Substitutions at a nanobody interface with the ribonuclease P protein

The target is the ribonuclease P protein component from Bacillota: MFELPRRRMLKRRNDFQRVYRKGRSLANRYFVLYVFESEELAGRVGFAAGKKLGCAVKRNRVKRLLRESYRLHQQELRPGVALLLVGRQAMLDVKCPVVEKAFISLGRKAGIFKKD

The starting binder is a 123-residue nanobody, numbered sequentially rather than by an antibody scheme: QVQLVESGGGMVQPGGSLRLSCAASGFTVEDANLHWVRRAPGKGPEWVSTIIWDTGMTYYADSVKGRFTISRDNAKNTLYLQMNSLKPEDTALYYCAKNPDPDSYGPNAIAYWGQGTQVTVSS

The two are predicted to dock like this:
Amino acid sequence: MFELPRRRMLKRRNDFQRVYRKGRSLANRYFVLYVFESEELAGRVGFAAGKKLGCAVKRNRVKRLLRESYRLHQQELRPGVALLLVGRQAMLDVKCPVVEKAFISLGRKAGIFKKD
Amino acid sequence: QVQLVESGGGMVQPGGSLRLSCAASGFTVEDANLHWVRRAPGKGPEWVSTIIWDTGMTYYADSVKGRFTISRDNAKNTLYLQMNSLKPEDTALYYCAKNPDPDSYGPNAIAYWGQGTQVTVSS
């Protein structure tokens, strides 16, 4: 299933703060991944791009690339986690395949995928 | 050598405003994950706010969200905390804080602290 319904999204800025505050983080060249073990927020995901990345068009493109990478692999995720993905400046110059590979790699390191 | 020096604290009435400053040396604020942490009388440290170096993302504790704004001035190598609509429960010693390296993002991995600046909110 590649559908990412609205109920799966972190809906509020407060939910972003909770994932940041209480979660753990890993980063690669392209983005920061925050992982929060939570029954309340389990299965939810948020995407962000800070103002330092530039105008709204650039920030929305970054969020879209992150969202697409997540959507393609969401069925591979283990239960019980909430995720926040925050784009870094290197994402401004890459396309979906690069971000998708980076998501798989960092997600494996972070332990967010189901075991084989 | 990393140094963080806070200033701008003082006494203010409820509803008032203050701007805290944190002068940094030994590193560039543009390259660091920086935090404000406070310690109220008789309490342990409470994370207040964070600014992330490369993404520019800002984060706030629920208790201060909408009232406080973290920012930095790269030319002055200074971190700020603008505090509006101050309440008596905001009374605390406020610390500027830094993670040990740019890839350490969370407020639970802080390695460097200033000496703090006192903020007192009372009638």
């Amino acid at each position: 299933m590649f559908e990412l319904p609205r109920r799966r999204m972190l809906k509020r800025r407060n939910d972003f703060q909770r994932v940041y505050r209480k979660g753990r983080s890993l980063a690669n060249r392209y983005f920061v991944l925050y992982v929060f073990e939570s029954e309340e927020l389990a299965g939810r995901v948020g995407f962000a791009a800070g103002k330092k990345l530039g105008c709204a068009v650039k920030r929305n493109r970054v969020k879209r690339l992150l969202r697409e990478s997540y959507r393609l692999h969401q069925q591979e995720l283990r239960p019980g986690v909430a995720l926040l993905l925050v784009g870094r400046q290197a994402m401004l110059d890459v396309k979906c395949p690069v971000v998708e590979k980076a998501f798989i790699s960092l997600g494996r390191k972070a332990g967010i995928f189901k075991k084989d | 050598q990393v140094q963080l020096v806070e200033s701008g604290g003082g006494m203010v009435q409820p509803g008032g405003s203050l701007r805290l400053s944190c002068a940094a040396s030994g590193f560039t604020v543009e390259d660091a994950n920086l935090h404000w942490v406070r310690r109220a009388p008789g309490k342990g440290p409470e994370w207040v706010s964070t600014i992330i170096w490369d993404t520019g993302m800002t984060y706030y504790a629920d208790s201060v969200k909408g009232r406080f704004t973290i920012s930095r001035d790269n030319a002055k190598n200074t971190l700020y905390l603008q505090m509006n609509s101050l309440k008596p429960e905001d009374t605390a010693l406020y610390y500027c804080a830094k993670n040990p390296d740019p890839d350490s993002y969370g407020p639970n991995a802080i390695a460097y602290w200033g000496q703090g600046t006192q903020v007192t909110v009372s009638s």

The site combines target strand residues A27, V32, A48 and V86 with helical Q17 and Y20 and the basic side chains R13, R21, K52 and R88. The nanobody meets it through its CDR2 and CDR3 loops and nearby framework. All structures here are computed, and each effect reflects a model's assessment of the interface rather than a measurement. Each mutant is built from and compared with the working design, the best sequence up to that point.

The mutant W53Q, T55Q, Y105L underperforms the starting design in silico by a wide margin. Originally, the backbone of binder W53 hydrogen-bonds to target K52, T55 rests on target V86, and Y105 covers target A27 and V32. The mutant cannot be placed reliably, so its contacts are unknown. Losing aromatic surface may be costly, but no single substitution can be blamed.

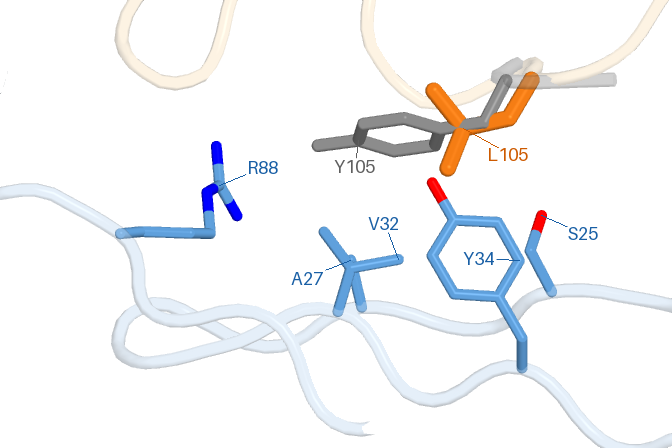
Y105L is overlaid on the earlier pose near target A27 and V32, with the old side chain gray, the new one orange and target residues blue. Each close-up shows one of several predicted models, with close polar atoms joined by dashes; the discussion ignores those that don't recur across predictions.

Combining I52N, D54Y and T55F is predicted to destabilize the complex severely. Binder I52 only grazes target Y20, but D54 forms a salt bridge with target R88, which tyrosine cannot reproduce. Phenylalanine also needs more room than the threonine beside target V86. Both explanations are tentative, because the model finds no dependable arrangement for this mutant.

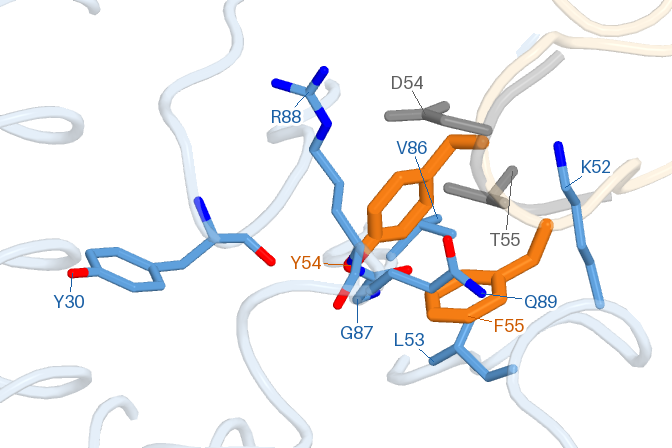
T55F and D54Y are overlaid on the earlier pose near target V86, G87 and R88.

With E30D, D54Q and Y59V, the nanobody again comes out far behind in the prediction. The substitutions shorten a side chain that brushes target K52, neutralize the partner of target R88, and remove the ring lying against target Q17 and Y20. The new binding geometry is uncertain, and the lost charge and lost packing are both plausible causes.

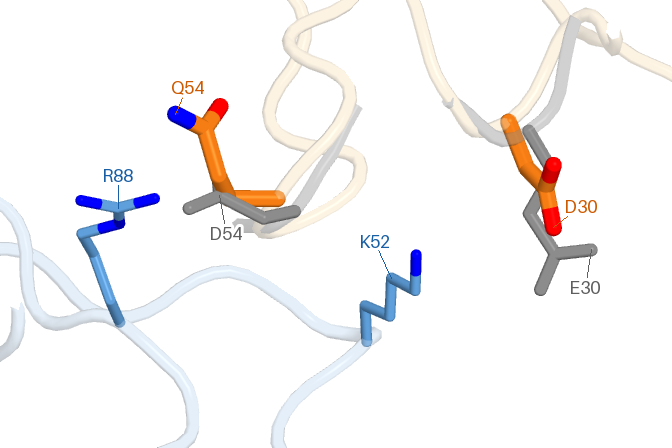
D54Q and E30D are overlaid on the earlier pose with target K52 and R88.

The set T28S, T58I, D101N, D103E is predicted to bind more tightly and becomes the working design. Binder D103 scarcely reaches target R88, whereas the longer glutamate forms a salt bridge with it. Binder S28, I58 and N101 make no persistent target contact, and K65 loses its hydrogen bond to the target R13 backbone. The salt bridge is the most visible gain, although the other substitutions could contribute through loop shape or net charge.

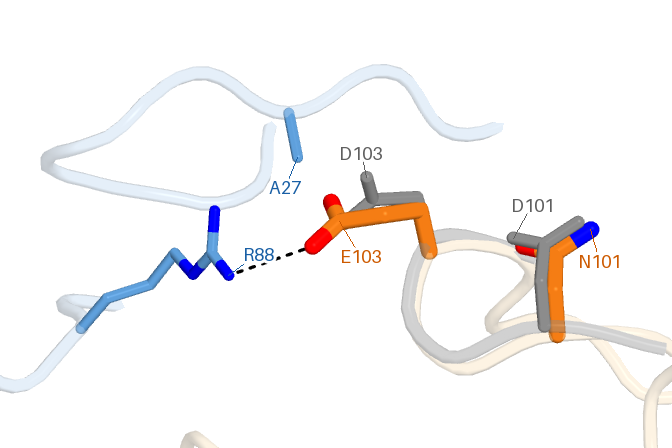
D103E and D101N are shown with target A27 and R88.

For Y59L, G106S and N108E together, the predicted effect is negative. Binder L59 keeps the tyrosine's contact with target Y20 and adds target F16. Positions 106 and 108 previously skimmed the surface; now S106 hydrogen-bonds to the target R21 backbone and E108 pairs with target K22. Binder D62 also trades target N14 for a salt bridge with target R13. These mostly favorable-looking contacts do not explain the decline.

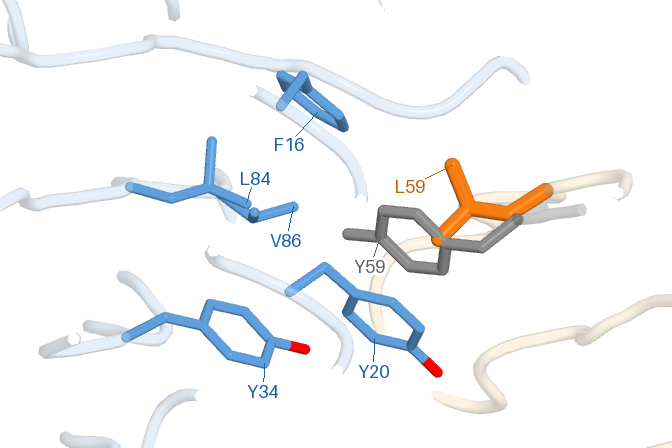
Y59L is shown with target F16, Y20 and Y34.

G56Y alone underperforms the working design in silico. The binder glycine lies loosely beside target G50, K51 and K52, and the tyrosine adds packing against target K52 and L53. Elsewhere, binder W47 loses its packing with target Y20 and W53 its backbone hydrogen bond to target K52. In this sequence, accommodating the ring may disturb more than it adds.

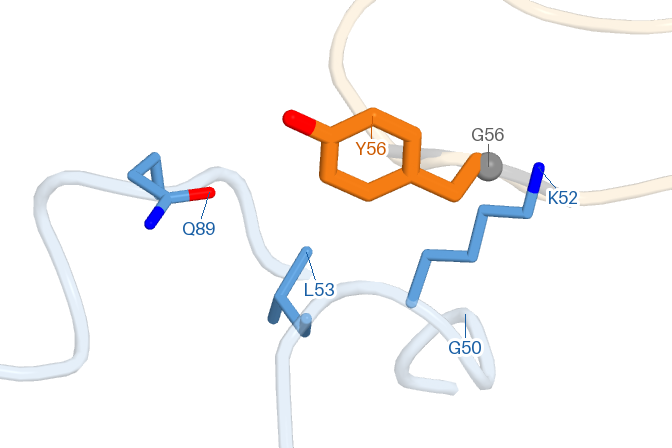
G56Y is shown with target G50, K52, L53 and Q89.

The mutant S28T, I52E, E103D is predicted to stabilize the complex substantially and is carried forward. Binder I52 lay against target Y20, while E52 hydrogen-bonds to target Y34, whose hydroxyl is a natural partner for a carboxylate. Positions 28 and 103 return to their starting residues, and D103 now maintains the salt bridge with target R88, so that contact does not require glutamate. Binder D54 gains packing against target R88 and a backbone hydrogen bond with target Q89, although D62 releases target N14. As the only new residue type, E52 is a likely contributor, but it is not tested alone.

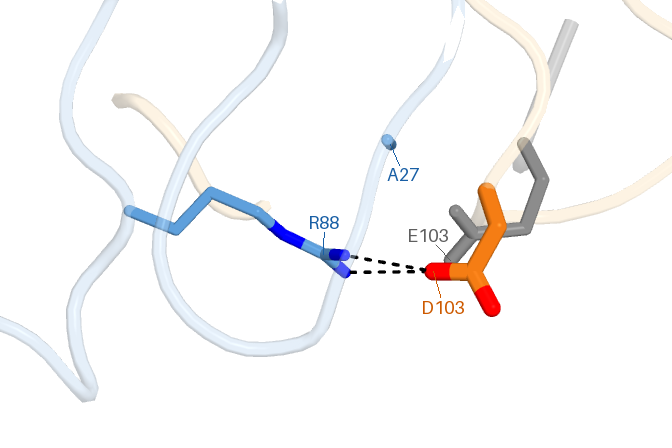
E103D is shown with target A27 and R88.

A mutant carrying E30S, W53F, M57L and I58T is predicted to bind much more weakly. Binder M57 stretches across target A48, A49, G50 and V86, of which leucine reaches only G50 and V86. Binder F53 preserves the backbone hydrogen bond to target K52, and positions 30 and 58 make little or no contact. A long, flexible side chain may fit this patch better than a branched one, though the accompanying changes could also matter.

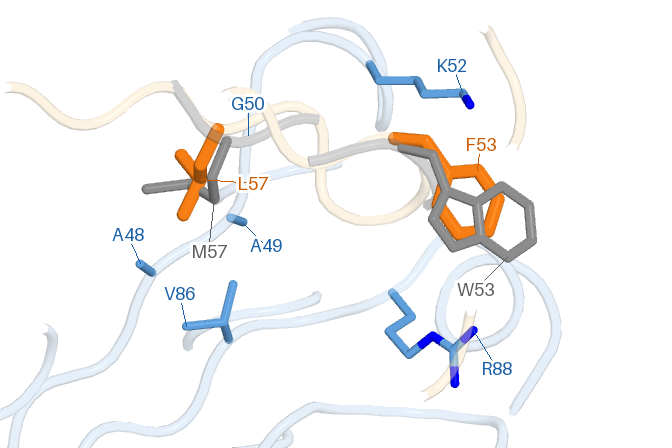
M57L and W53F are shown with target A48, A49, G50, K52 and V86.

G56Y, repeated on the current working design, comes out ahead in the prediction and is retained. Where glycine made only glancing contact, the ring again meets target K52 and L53, and now it also packs against and hydrogen-bonds to target Q89. Binder R72 no longer sits near the like charge of target K52. The intervening substitutions may have positioned CDR2 so that tyrosine can reach target Q89. The same substitution can thus have opposite predicted effects in closely related sequences.

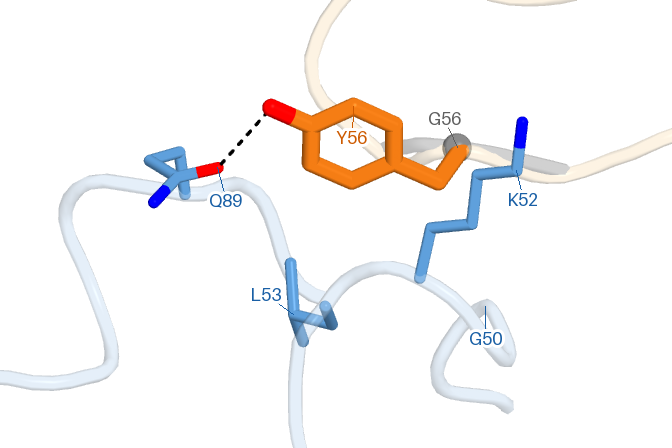
G56Y is shown in the updated sequence with target K52, L53 and Q89.

D103I is predicted to destabilize the complex. The salt bridge to target R88 gives way to marginal contact with target A27 and R88. Binder T50 also loses its hydrogen bond to target Y20, and N108 those to the backbone of target R21 and G23. This single substitution suggests that an acid suits position 103 better than hydrophobic bulk.

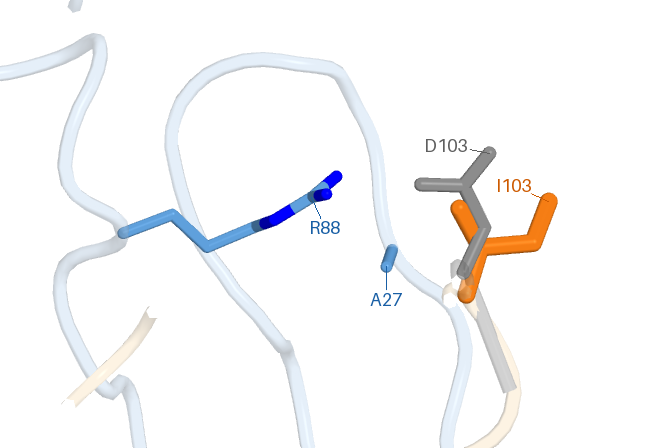
D103I is shown beside target A27 and R88.

Together, Y56D, Y105F and A109G underperform in silico. Binder D56 still touches target K52 and hydrogen-bonds to target Q89, but lacks the ring's packing against target L53 and Q89. Binder F105 stays on target A27 and V32 without the hydroxyl that bonded to target R88, and position 109 has no stable contact either way. Reduced packing at 56 is one possible cause.

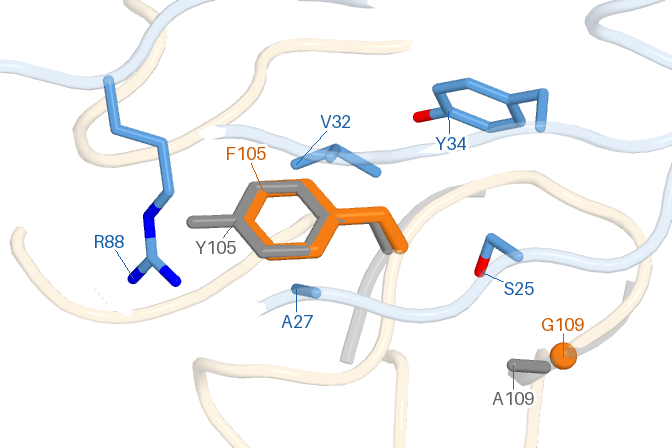
Y105F and A109G are shown with target A27, V32, Y34 and R88.

The predicted effect of D54I is strongly negative. Isoleucine retains both the packing against target R88 and the backbone hydrogen bond with target Q89, but the salt bridge disappears, and binder Y105 stops packing against that arginine. Because the other contacts of position 54 survive, its negative charge appears to be the important feature.

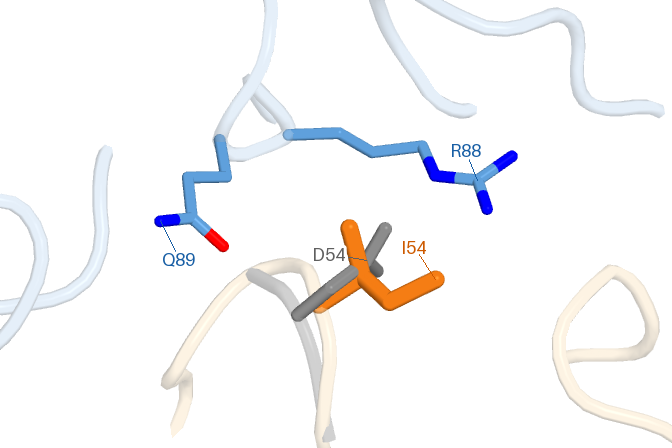
D54I is shown with target R88 and Q89.

Y56D by itself falls far behind the working design in the prediction. Aspartate contacts target K52 and hydrogen-bonds to its backbone, but gives up the tyrosine's contacts with target L53 and Q89. An acid might seem attractive beside a lysine, yet no salt bridge forms, and the short side chain apparently cannot replace the ring's coverage.

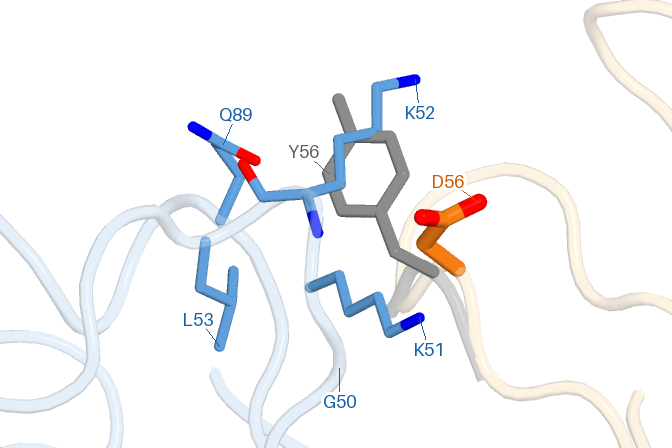
Y56D is shown with target K51, K52, L53 and Q89.

Y105F leaves predicted binding essentially unchanged, and the working design keeps tyrosine. Phenylalanine preserves the backbone hydrogen bond to target S25 and the packing against target A27, V32 and R88, losing only the hydrogen bond to that arginine. The hydroxyl therefore seems dispensable, which also makes Y105F an unlikely cause of the earlier decline with Y56D and A109G.

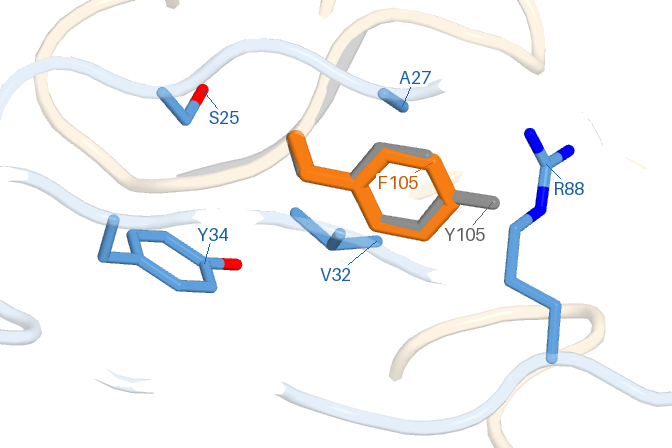
Y105F is shown with target S25, A27, V32 and R88.

The combination W53H, Y56D, N108T is predicted to bind more weakly. Binder position 53 loses a faint contact with target R88, and D56 again lacks packing against target L53 and Q89. Binder N108 hydrogen-bonded along the backbone of target R21, K22 and G23; threonine keeps only the G23 bond and leans on K22. Both combinations containing Y56D retain a hydrogen bond to target Q89 and suffer less than Y56D alone, although that need not be the reason.

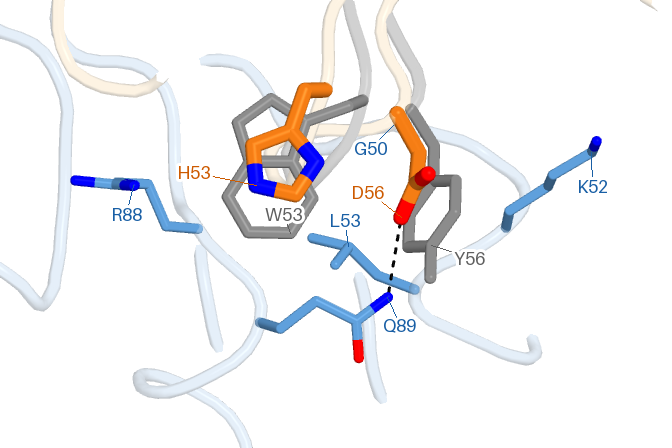
Y56D and W53H are shown with target K52, L53, R88 and Q89.

Y56E also underperforms in silico, though less severely than Y56D alone. Glutamate packs only against target K52, leaving target L53 and Q89 unengaged, and binder T50 and N108 lose hydrogen bonds elsewhere. The contacts do not clearly explain why glutamate is better tolerated, but both acids support the inference that this position benefits from the tyrosine's broad surface.

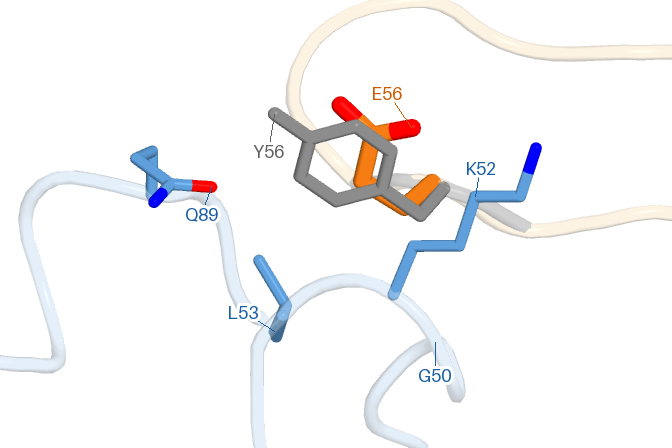
Y56E is shown with target G50, K52, L53 and Q89.

Introducing E52D, D54Y and D103L is predicted to destabilize the complex greatly. These substitutions shorten the side chain that reaches target Y34 and remove the acids paired with target R88. No trustworthy placement emerges, so new contacts cannot be described, but the result agrees with the individual losses from D54I and D103I.

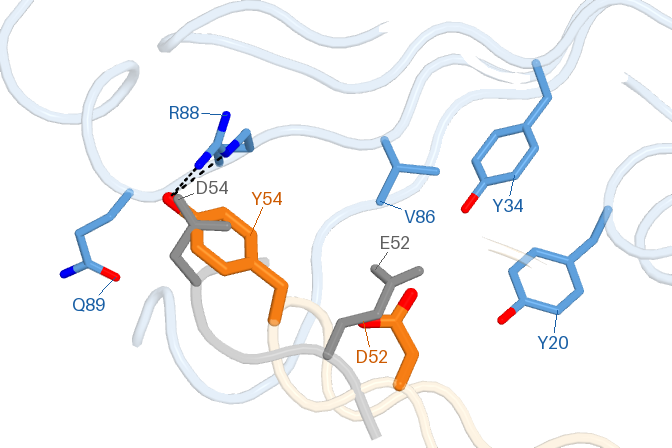
D54Y and E52D are overlaid on the earlier pose near target Y20, Y34 and R88.

The mutant T55Q, P102D, D103Q comes out far behind in the prediction. Binder T55 nestled against target V86, G87 and R88 and shared a backbone hydrogen bond with target G50; glutamine instead turns to target K52. Binder Q103 loses the salt bridge to target R88, and D102, replacing a proline that brushed that arginine, makes no lasting contact. Binder D54 also loses its backbone bond with target Q89. A displaced CDR2 and the missing salt bridge may both contribute.

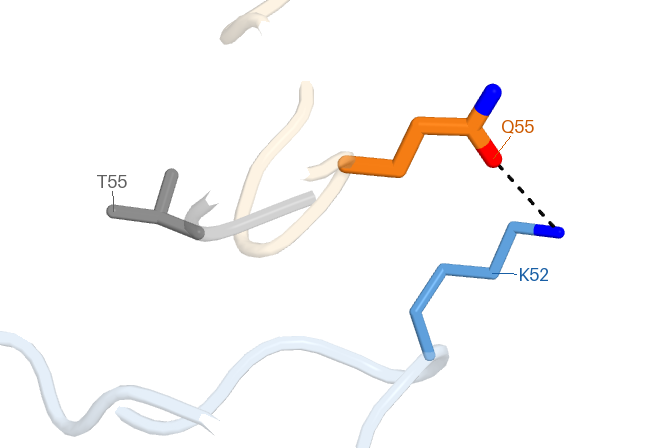
T55Q is shown with target K52, with the old binder overlaid on the new pose.

The best design overall carries I52E, G56Y, T58I and D101N, has a confidently modelled interface, and far outperforms the starting nanobody in silico: QVQLVESGGGMVQPGGSLRLSCAASGFTVEDANLHWVRRAPGKGPEWVSTIEWDTYMIYYADSVKGRFTISRDNAKNTLYLQMNSLKPEDTALYYCAKNPNPDSYGPNAIAYWGQGTQVTVSS

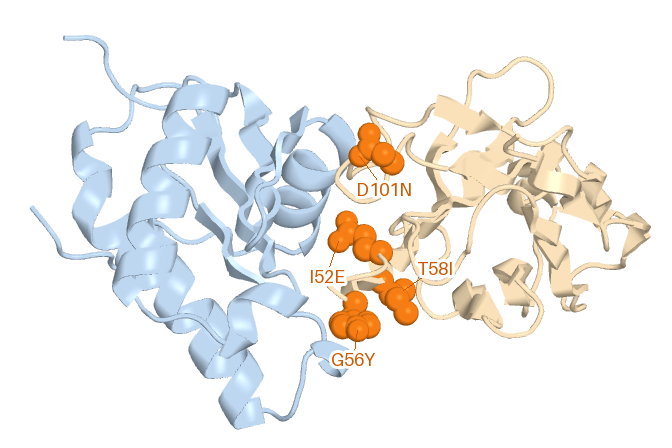
The whole final complex shows the target in pale blue and the binder in pale orange, with side chains that differ from the start as orange spheres.

The predictions favor a binder that flanks target R88 with acids, above all D54 and also an acid at 103. They favor E52 within hydrogen-bonding reach of target Y34, although its contribution is not isolated, and, in that setting, a tyrosine at 56 spanning target K52, L53 and Q89. At binder position 105, either tyrosine or phenylalanine serves to cover target A27 and V32.

Less direct evidence, from combined substitutions, supports a compact T55 beside target V86, a flexible M57 across target A48 and G50, an aromatic Y59 against target F16 and Y20, and N108 along the target backbone from R21 to G23. Binder I58 and N101 are retained without a demonstrated interface role. The predictions disfavor hydrophobic replacements for the partners of target R88, acids at 56 and, more tentatively, larger residues at 55. Added contacts do not guarantee tighter predicted binding, and a rejected substitution can merit another test once its neighbors change.